# Fitting a nanobody to a helix and strand of YgiN

This site on quinol monooxygenase YgiN, from Bacillaceae, poses a problem of mixed chemistry. A helix bearing acidic and nonpolar side chains leads through a loop into a strand, where an arginine lies between aromatic residues. A binder must cover the greasy surfaces while leaving the polar groups with partners or access to water.

All structures and binding effects described here are computed predictions, and none was measured in a laboratory.

Target sequence: MNQNVHIFMEYKVKSGKEQLYEQTMVDIAEAMSEYGVINFRWYQAADQPNLYVELFEIPALSHYHTLKEERGSKNHPVFRKLDETIEGGLEKIHCWAFYEKTSELGY

Starting nanobody (VHH): EVQLVESGGGLVKPGGSLRLSCAASGFPIDSLLTAWFRQAPGKEREFVSAISKKGRTFYADSVKGRFTISRDNAKNSLYLQMNSLRAEDTAVYYCAAESFRGVYLNYDYWGQGTLVTVSS

Predicted complex (target, then binder):
Amino acid sequence: MNQNVHIFMEYKVKSGKEQLYEQTMVDIAEAMSEYGVINFRWYQAADQPNLYVELFEIPALSHYHTLKEERGSKNHPVFRKLDETIEGGLEKIHCWAFYEKTSELGY
Amino acid sequence: EVQLVESGGGLVKPGGSLRLSCAASGFPIDSLLTAWFRQAPGKEREFVSAISKKGRTFYADSVKGRFTISRDNAKNSLYLQMNSLRAEDTAVYYCAAESFRGVYLNYDYWGQGTLVTVSS
Repeated sequence: MNQNVHIFMEYKVKSGKEQLYEQTMVDIAEAMSEYGVINFRWYQAADQPNLYVELFEIPALSHYHTLKEERGSKNHPVFRKLDETIEGGLEKIHCWAFYEKTSELGY
Repeated sequence: EVQLVESGGGLVKPGGSLRLSCAASGFPIDSLLTAWFRQAPGKEREFVSAISKKGRTFYADSVKGRFTISRDNAKNSLYLQMNSLRAEDTAVYYCAAESFRGVYLNYDYWGQGTLVTVSS
């Protein structure tokens, strides 16, 4: 079965850096297109200030591992821009990779 | 206006080969992530292969090693070379391109599709 991998990335943004963070995310999303990222969705927590979540898909797990390494790199020319905006820096980006489950229950 | 037009589909026997083409207009073929999807009768549309702006390629596991995505910037076209075709490759094949809306990355541009039938 051909399944995209669903990626969840979670982190807190530093107080006072929210505008810079949000402006930077346009560049981040564009750079992620090079890794085959699609269906990018971006959330701020409704009940926790400064908590943000990225949700997207990527075609293969091996490409996710590459993207995860790059997103944590202070040497990537675009992804490094988030380092100053994230509480604890890029190493505090928490990532999970999932395959979507579907219902097979009959009626 | 953005337009994608697929061609090259047809009837082929198992083990055979086909080359699909997708002529793009309204954007340079290397300015967006572009992809092939397919939809078999009664099934959901599924990812087949993609190529990024800088040329990085992606393949679904079911086609890896058998299909090759490529493009020709001078002809503004995307290609899918399909080898070692199997009955389960029978589907309508679609060319697609990603767009940006703020931070959102979606396949918003689609062709009409070309039918590939793999049958004895």

Residues are numbered sequentially along each chain, not by an antibody scheme. CDR1, CDR2 and CDR3 are the nanobody's binding loops. Each variant is built on and compared with the best design so far, initially the starting nanobody.

## 1. Tyr104Asp

Binder Tyr104, in CDR3, only grazes target Phe40. What happens when a small, acidic aspartate replaces it?

Prediction: The substitution is predicted to diminish binding and is dropped. The variant has no reliable pose, so contacts cannot explain the loss, though a negative charge may be costly here.

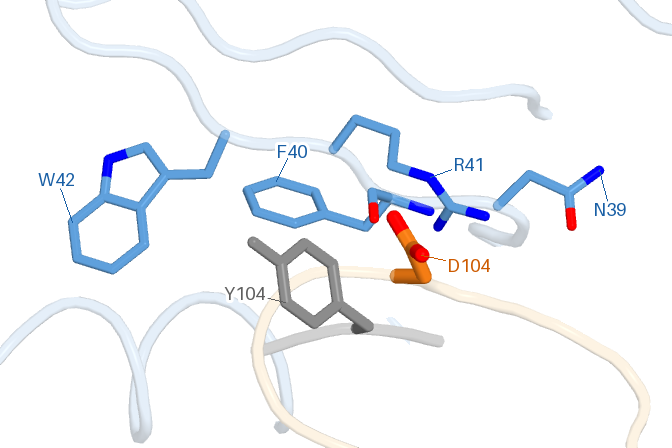
Tyr104Asp laid onto the earlier design's pose, with the old side chain gray, the new one orange, and target Asn39, Phe40, Arg41 and Trp42 blue. Each close-up shows one of several predicted models, with close polar atoms joined by dashes; the text goes by what most predictions agree on, which may be fewer bonds.

## 2. Asp30Ser and Leu105Phe

Binder Asp30, in CDR1, has no lasting target contact. Leu105, in CDR3, rests against target Ala29, Val37 and Phe40, and its backbone hydrogen-bonds to that of Asn39 and Phe40. How do serine and phenylalanine fare?

Prediction: The pair underperforms in silico and is set aside. With no dependable model of the complex, this variant alone cannot show which substitution is responsible.

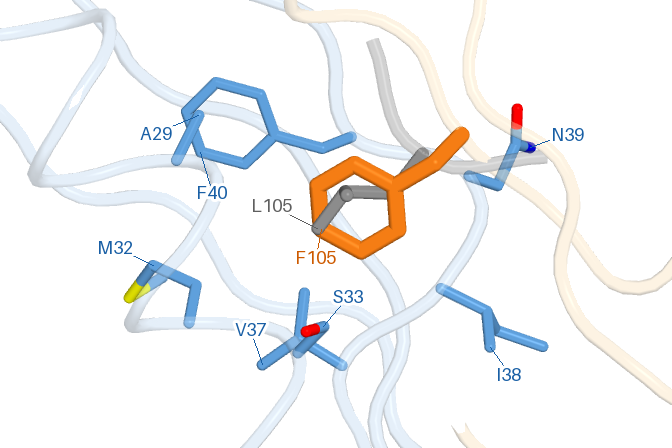
Leu105Phe beside target Ala29, Met32, Val37 and Phe40.

## 3. Lys53His and Glu98Tyr

Binder Lys53, in CDR2, forms a salt bridge with target Glu30, while Glu98, in CDR3, hydrogen-bonds to target Ser33. What if both charged side chains become rings?

Prediction: This variant is expected to be a weaker binder and is not kept. Its placement is uncertain. Histidine, being mostly neutral, could weaken the salt bridge, but the tyrosine may matter as much.

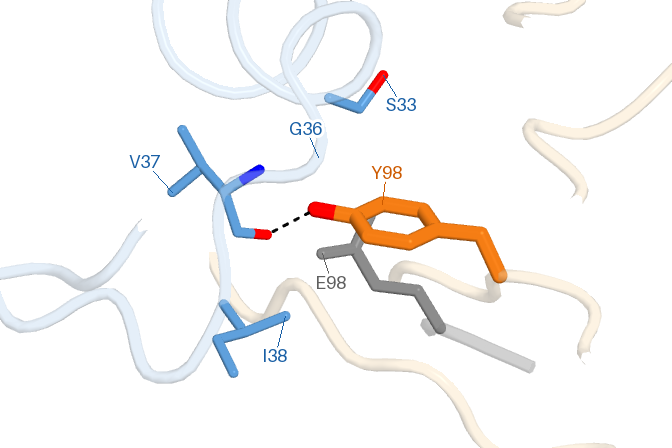
Glu98Tyr with target Ser33, Gly36, Val37 and Ile38.

## 4. Tyr104Trp

What does a larger aromatic ring do at binder Tyr104, which lightly brushes target Phe40?

Prediction: Tryptophan is disfavored by the calculation, and tyrosine stays. No trustworthy pose emerges, but the outcome suggests that extra aromatic surface is of little use here.

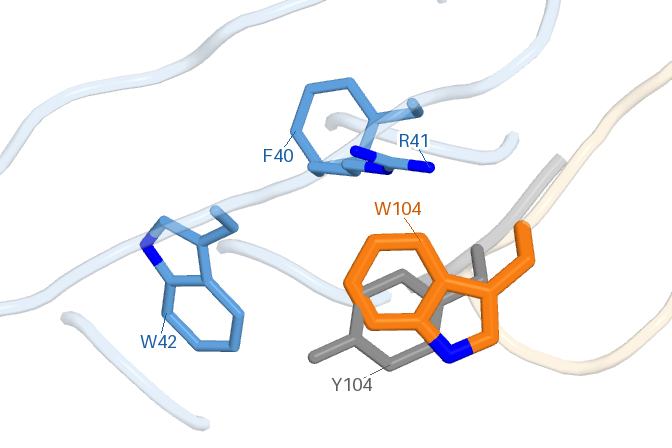
Tyr104Trp near target Phe40, Arg41 and Trp42.

## 5. Leu105Gly

Binder Leu105 touches the target's helix at Ala29, its loop at Val37 and its strand at Phe40. What follows from removing the side chain?

Prediction: The glycine variant is predicted to bind more weakly and is discarded. Its contacts cannot be assigned. Glycine offers no side chain to bury and loosens the backbone, either of which could undermine pairing with the target strand.

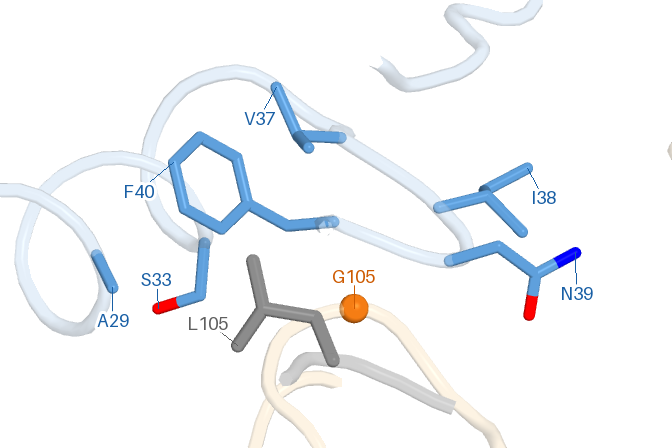
Leu105Gly with target Ala29, Val37, Asn39 and Phe40.

## 6. Leu105Phe

How does phenylalanine alone serve in place of binder Leu105, against target Ala29, Val37 and Phe40?

Prediction: It is predicted to diminish binding even without Asp30Ser, so leucine remains. The model settles on no clear arrangement. A rigid ring may fit less easily than leucine, at least with the starting design's loops.

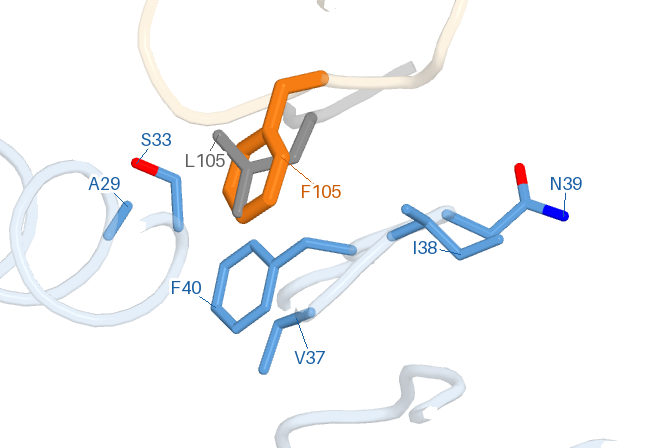
Leu105Phe among target Ala29, Ser33, Val37 and Phe40.

## 7. Phe58Tyr

Binder Phe58, in CDR2, lies against target Tyr35, Gly36, Pro59 and His63. What is the effect of adding a hydroxyl to its ring?

Prediction: Tyrosine underperforms in silico and is not adopted. There is no firm pose to inspect, but a hydroxyl needs room and a polar partner, which this spot may not readily supply.

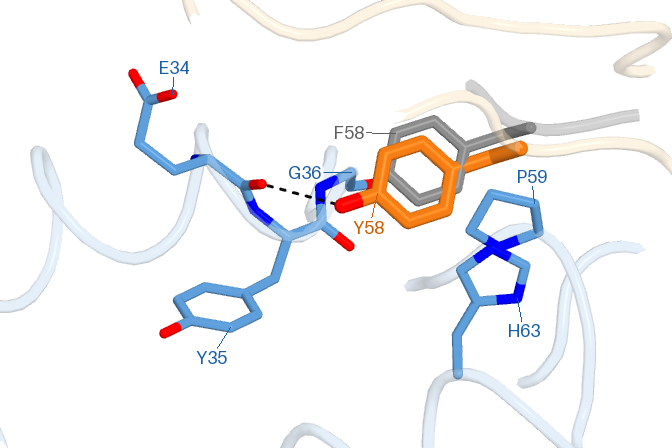
Phe58Tyr with target Glu34, Tyr35, Gly36, Pro59 and His63.

## 8. Leu105Tyr

Binder Leu105 meets the nonpolar target residues Ala29, Val37 and Phe40. How does a ring with a polar tip compare?

Prediction: The calculation disfavors tyrosine, leaving the design unchanged. The geometry is unresolved, although added bulk and a partly buried hydroxyl are plausible costs.

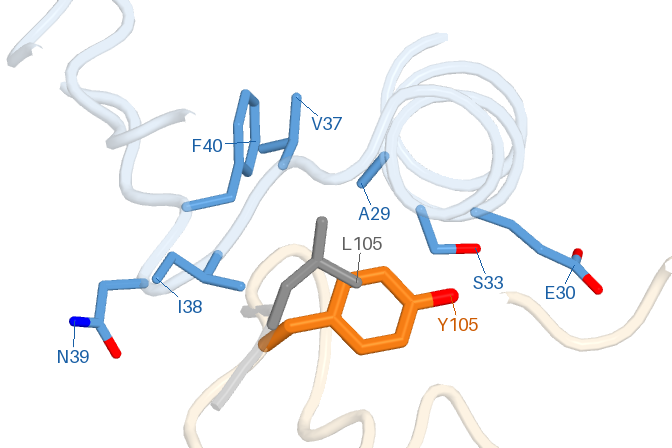
Leu105Tyr near target Ala29, Glu30, Val37 and Phe40.

## 9. Tyr107Arg

Binder Tyr107, in CDR3, leans on Ile38 in the target loop. What happens with arginine in its place?

Prediction: A weaker binder is expected, and Tyr107 is retained. The variant cannot be placed with confidence. An aromatic face probably covers isoleucine better than a flexible, charged chain does.

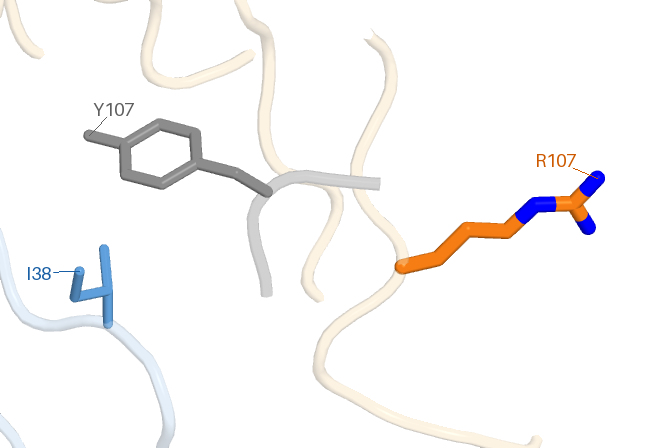
Tyr107Arg laid onto the earlier design's pose beside target Ile38.

## 10. Lys53Arg and Leu105Phe

Binder Lys53 pairs with target Glu30, and binder Leu105 contacts target Ala29, Val37 and Phe40. What if both grow while staying positive and nonpolar, respectively?

Prediction: Together they are predicted to diminish binding, and neither is kept. No reliable structure results. Leu105Phe is already disfavored alone in this design, so arginine's effect remains unknown.

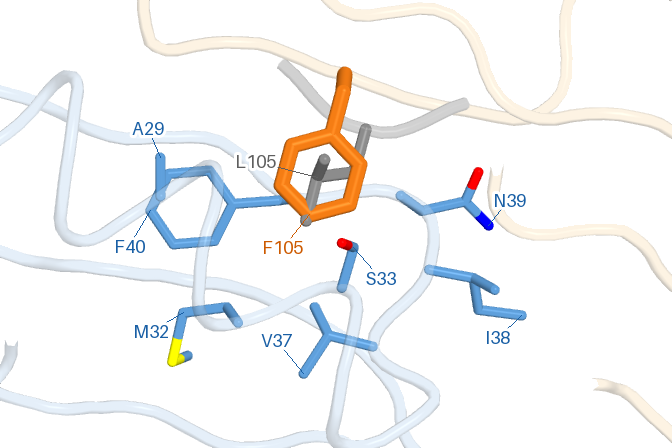
Leu105Phe with target Ala29, Met32, Ser33 and Phe40.

## 11. Leu33Tyr and Glu98Asp

Binder Leu33, in CDR1, sits against target Gly36, and binder Glu98 hydrogen-bonds to target Ser33. What comes of enlarging the first and shortening the second?

Prediction: The variant underperforms in silico, so the starting nanobody is still the best design so far. Crowding or lost reach could be responsible, but the pose is too uncertain to tell.

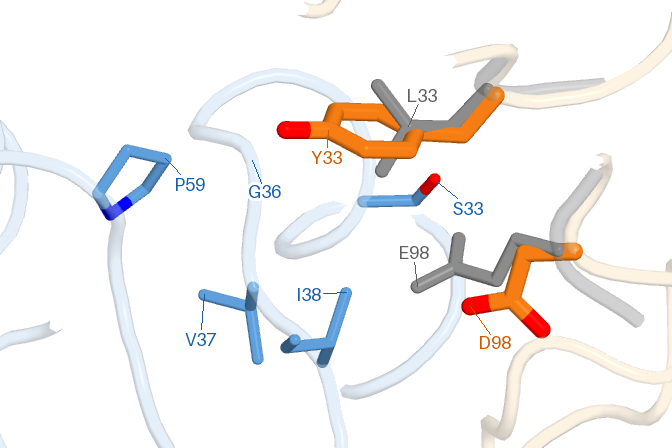
Leu33Tyr and Glu98Asp laid onto the earlier design's pose near target Ser33, Gly36 and Ile38.

## 12. Leu33Pro and Phe100Gln

Binder Leu33 touches target Gly36, while Phe100, in CDR3, lies against target Glu30. How do a rigid proline and a polar glutamine change matters?

Prediction: This variant is predicted to bind far more tightly, and both substitutions are carried forward. Pro33 only skims target Ser33. Gln100 keeps the Glu30 contact and hydrogen-bonds to the backbone of target Val26. Binder Leu105 gains contact with target Ser33, while binder Glu98 loses its hydrogen bond to that serine and Phe58 leaves target Pro59.

Proline may steady CDR1, and an amide may suit the helix's polar groups, but neither substitution can be credited separately.

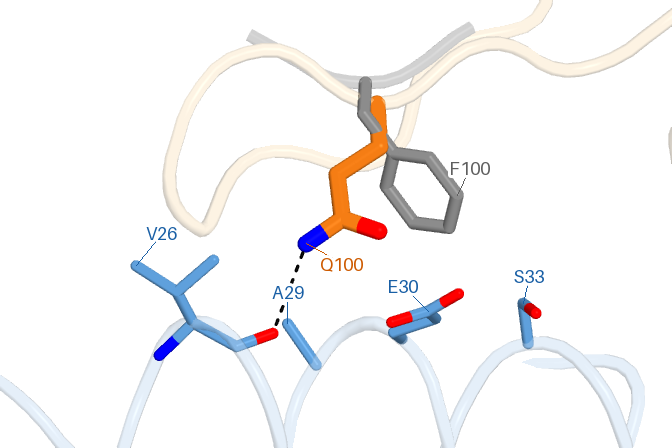
Phe100Gln with target Val26, Ala29, Glu30 and Ser33.

## 13. Asn106Ser

Binder Asn106, in CDR3, makes only glancing contact with target Asn39. What does a smaller polar residue do?

Prediction: Serine is predicted to boost binding and joins the best design so far. It lightly touches target Asn39 and Arg41. The backbone of neighboring Leu105 gains a hydrogen bond to Arg41, while binder Ser62 loses its bond to target Asn2. The smaller side chain may let CDR3 settle against the strand.

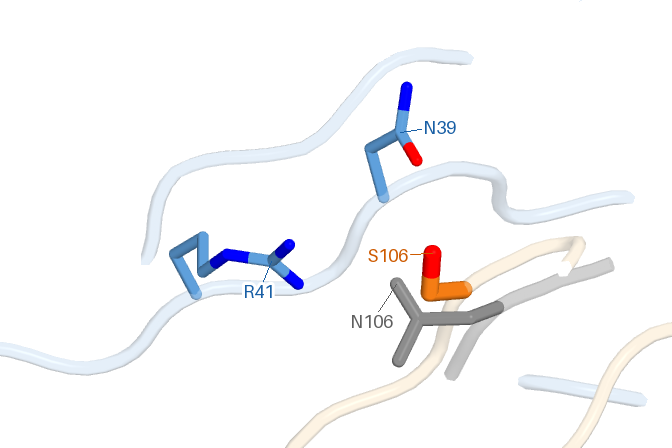
Asn106Ser beside target Asn39 and Arg41.

## 14. Phe58Tyr

Binder Phe58 now contacts target Tyr35, Gly36 and His63. How does tyrosine fare in this altered setting?

Prediction: It is expected to make a much weaker binder, so phenylalanine stays. Tyr58 hydrogen-bonds to the backbone of target Glu34 and touches Glu34, Tyr35 and His63, but no longer Gly36. Binder Arg56 loses its own bond to the Glu34 backbone, Tyr104 loses contact with target Arg41, and Leu105 loses its backbone pairing with target Phe40. Accommodating the hydroxyl seems to shift the interface at a cost the new bond cannot repay.

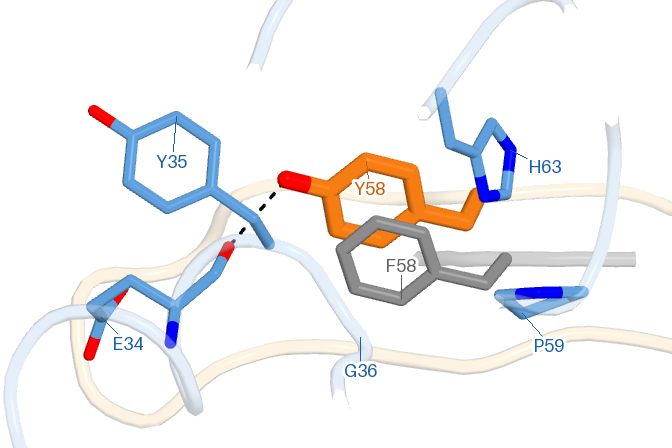
Phe58Tyr among target Glu34, Tyr35, Gly36 and His63.

## 15. Glu98Asp

Binder Glu98 now just brushes target Ser33, Val37, Ile38 and Asn39. What happens if it keeps its charge but is shortened by one carbon?

Prediction: The calculation strongly disfavors aspartate, and glutamate is retained. Asp98 has no persistent target contact. Binder Lys53 and Gln100 lose hydrogen bonds to target Glu34 and Val26, respectively, and Arg56 loses its packing against target Tyr35. New contacts with target Asn2, Glu34 and Ile38 apparently do not compensate. Glutamate's length may help position the surrounding loops.

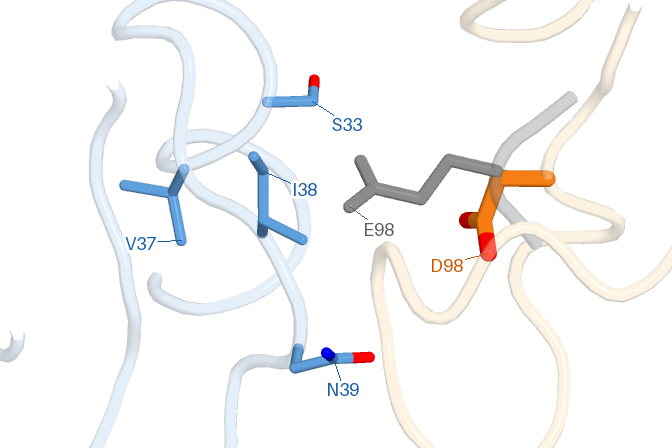
Glu98Asp with target Ser33, Val37, Ile38 and Asn39.

## 16. Val103Ile

Binder Val103, in CDR3, nestles among target Met25, Val26, Phe40 and Trp42. What does one more carbon do in this hydrophobic patch?

Prediction: The variant is predicted to bind far more weakly and is dropped. Ile103 keeps the other contacts but trades target Val26 for Ala29, and binder Leu105 loses its backbone hydrogen bond to target Arg41. Valine probably fills the space already, so extra bulk displaces the loop.

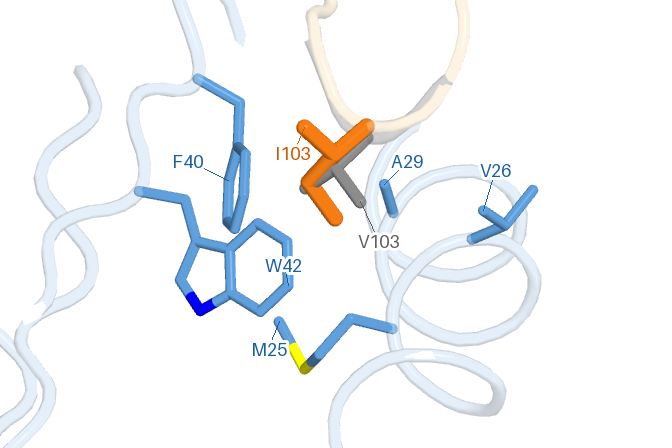
Val103Ile among target Met25, Val26, Ala29, Phe40 and Trp42.

## 17. Tyr104Asn

Binder Tyr104 now rests against target Arg41. How does a small, neutral amide compare?

Prediction: Asparagine outperforms tyrosine in silico and is carried forward. It still rests against Arg41. Binder Phe58 gains contact with target Glu34, while Arg56 loses its bond to that residue's backbone. These shifts do not clearly explain the gain. A compact, uncharged residue may suit this position, which would fit the aspartate and tryptophan results, though those come from the starting design.

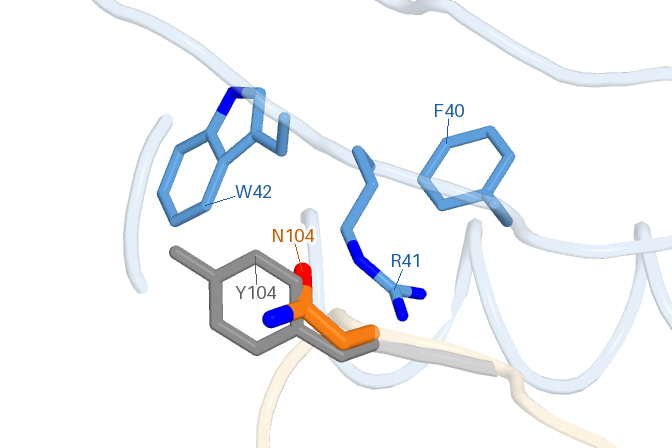
Tyr104Asn near target Phe40, Arg41 and Trp42.

## 18. Glu98Val and Ser106Tyr

Binder Glu98 lightly touches target Ser33, Val37, Ile38 and Asn39, and binder Ser106 grazes target Asn39 and Arg41. What results from valine and tyrosine at these positions?

Prediction: The pair is predicted to diminish binding greatly, and neither is kept. Val98 scarcely reaches target Ile38. Tyr106 lies against Asn39 and Arg41, hydrogen-bonding to Arg41 and the Phe40 backbone. Binder Phe58 trades target Glu34 for Pro59, and Leu105 gains target Val37. However, framework Phe47 loses target Ile38, and binder Arg56 loses its bond to target Tyr35. Removing Glu98 may outweigh the added contacts, but this variant does not isolate that cause.

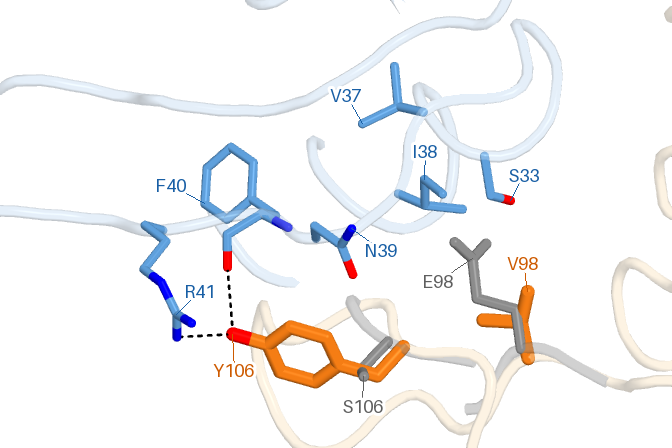
Ser106Tyr and Glu98Val with target Ile38, Asn39, Phe40 and Arg41.

## 19. Gln100Phe and Leu105Phe

Binder Gln100 touches target Ala29 and Glu30 and hydrogen-bonds to the Val26 backbone. Binder Leu105 contacts target Ala29, Met32, Ser33 and Phe40, with its backbone bonded to Phe40 and Arg41. What if both become phenylalanine?

Prediction: Binding is expected to stay about the same, and the best design so far stands. The hydrogen bonds to Val26 and Arg41 disappear, but Phe105 adds target Val37, binder Val103 adds target Ala29, and Asn104 bonds to the backbone of target Trp42. Gains and losses may cancel. Phe105 is thus tolerated in this setting, and Gln100 appears not to be indispensable.

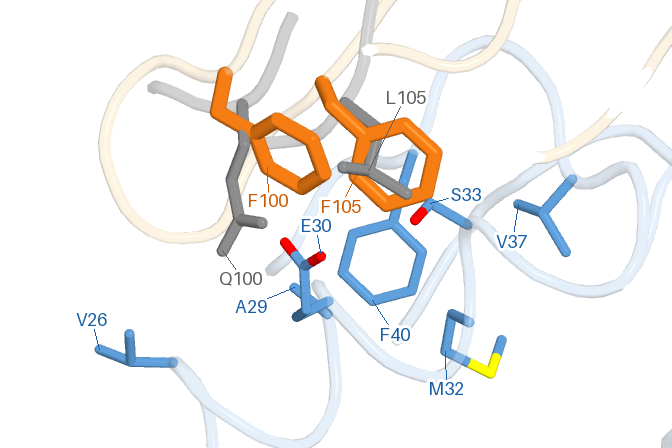
Leu105Phe and Gln100Phe with target Val26, Ala29, Glu30, Val37 and Phe40.

## What this target wants from a binder

The overall best design is variant 17, which carries Leu33Pro, Phe100Gln, Tyr104Asn and Asn106Ser. It is predicted to bind far more tightly than the start, and its interface is modelled with confidence.

Final sequence: EVQLVESGGGLVKPGGSLRLSCAASGFPIDSLPTAWFRQAPGKEREFVSAISKKGRTFYADSVKGRFTISRDNAKNSLYLQMNSLRAEDTAVYYCAAESQRGVNLSYDYWGQGTLVTVSS

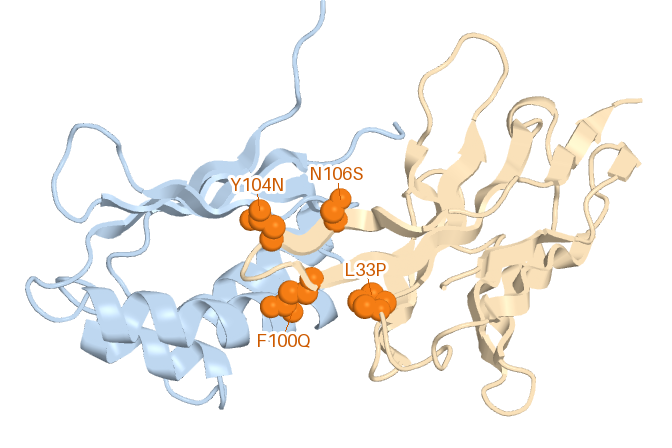
The whole final complex, with the target pale blue, the binder pale orange, and side chains that differ from the start as orange spheres.

The predictions favor a closely fitted hydrophobic center in CDR3. Binder Val103 sits among target Met25, Val26, Phe40 and Trp42, while Leu105 spans helix and strand and hydrogen-bonds to the strand through its backbone. Small, neutral, polar residues are favored on either side, at binder positions 104 and 106 near target Arg41. Binder Pro33 and Gln100 are favored as a pair.

Around this center, the modelled binder meets target Glu30 with a positive Lys53, and target Glu34 with hydrogen bonds from Ser52 and the CDR2 backbone. Binder aromatics cover the target loops, with Phe58 at Tyr35 and Gly36, and Tyr107 and Phe47 at Ile38.

The calculations argue against a hydroxyl on binder Phe58, isoleucine at 103, aspartate or tryptophan at 104, glycine or tyrosine at 105, and arginine at 107. Phenylalanine at 105 depends on its setting. They also favor keeping Glu98, whose light contacts understate the predicted cost of shortening it.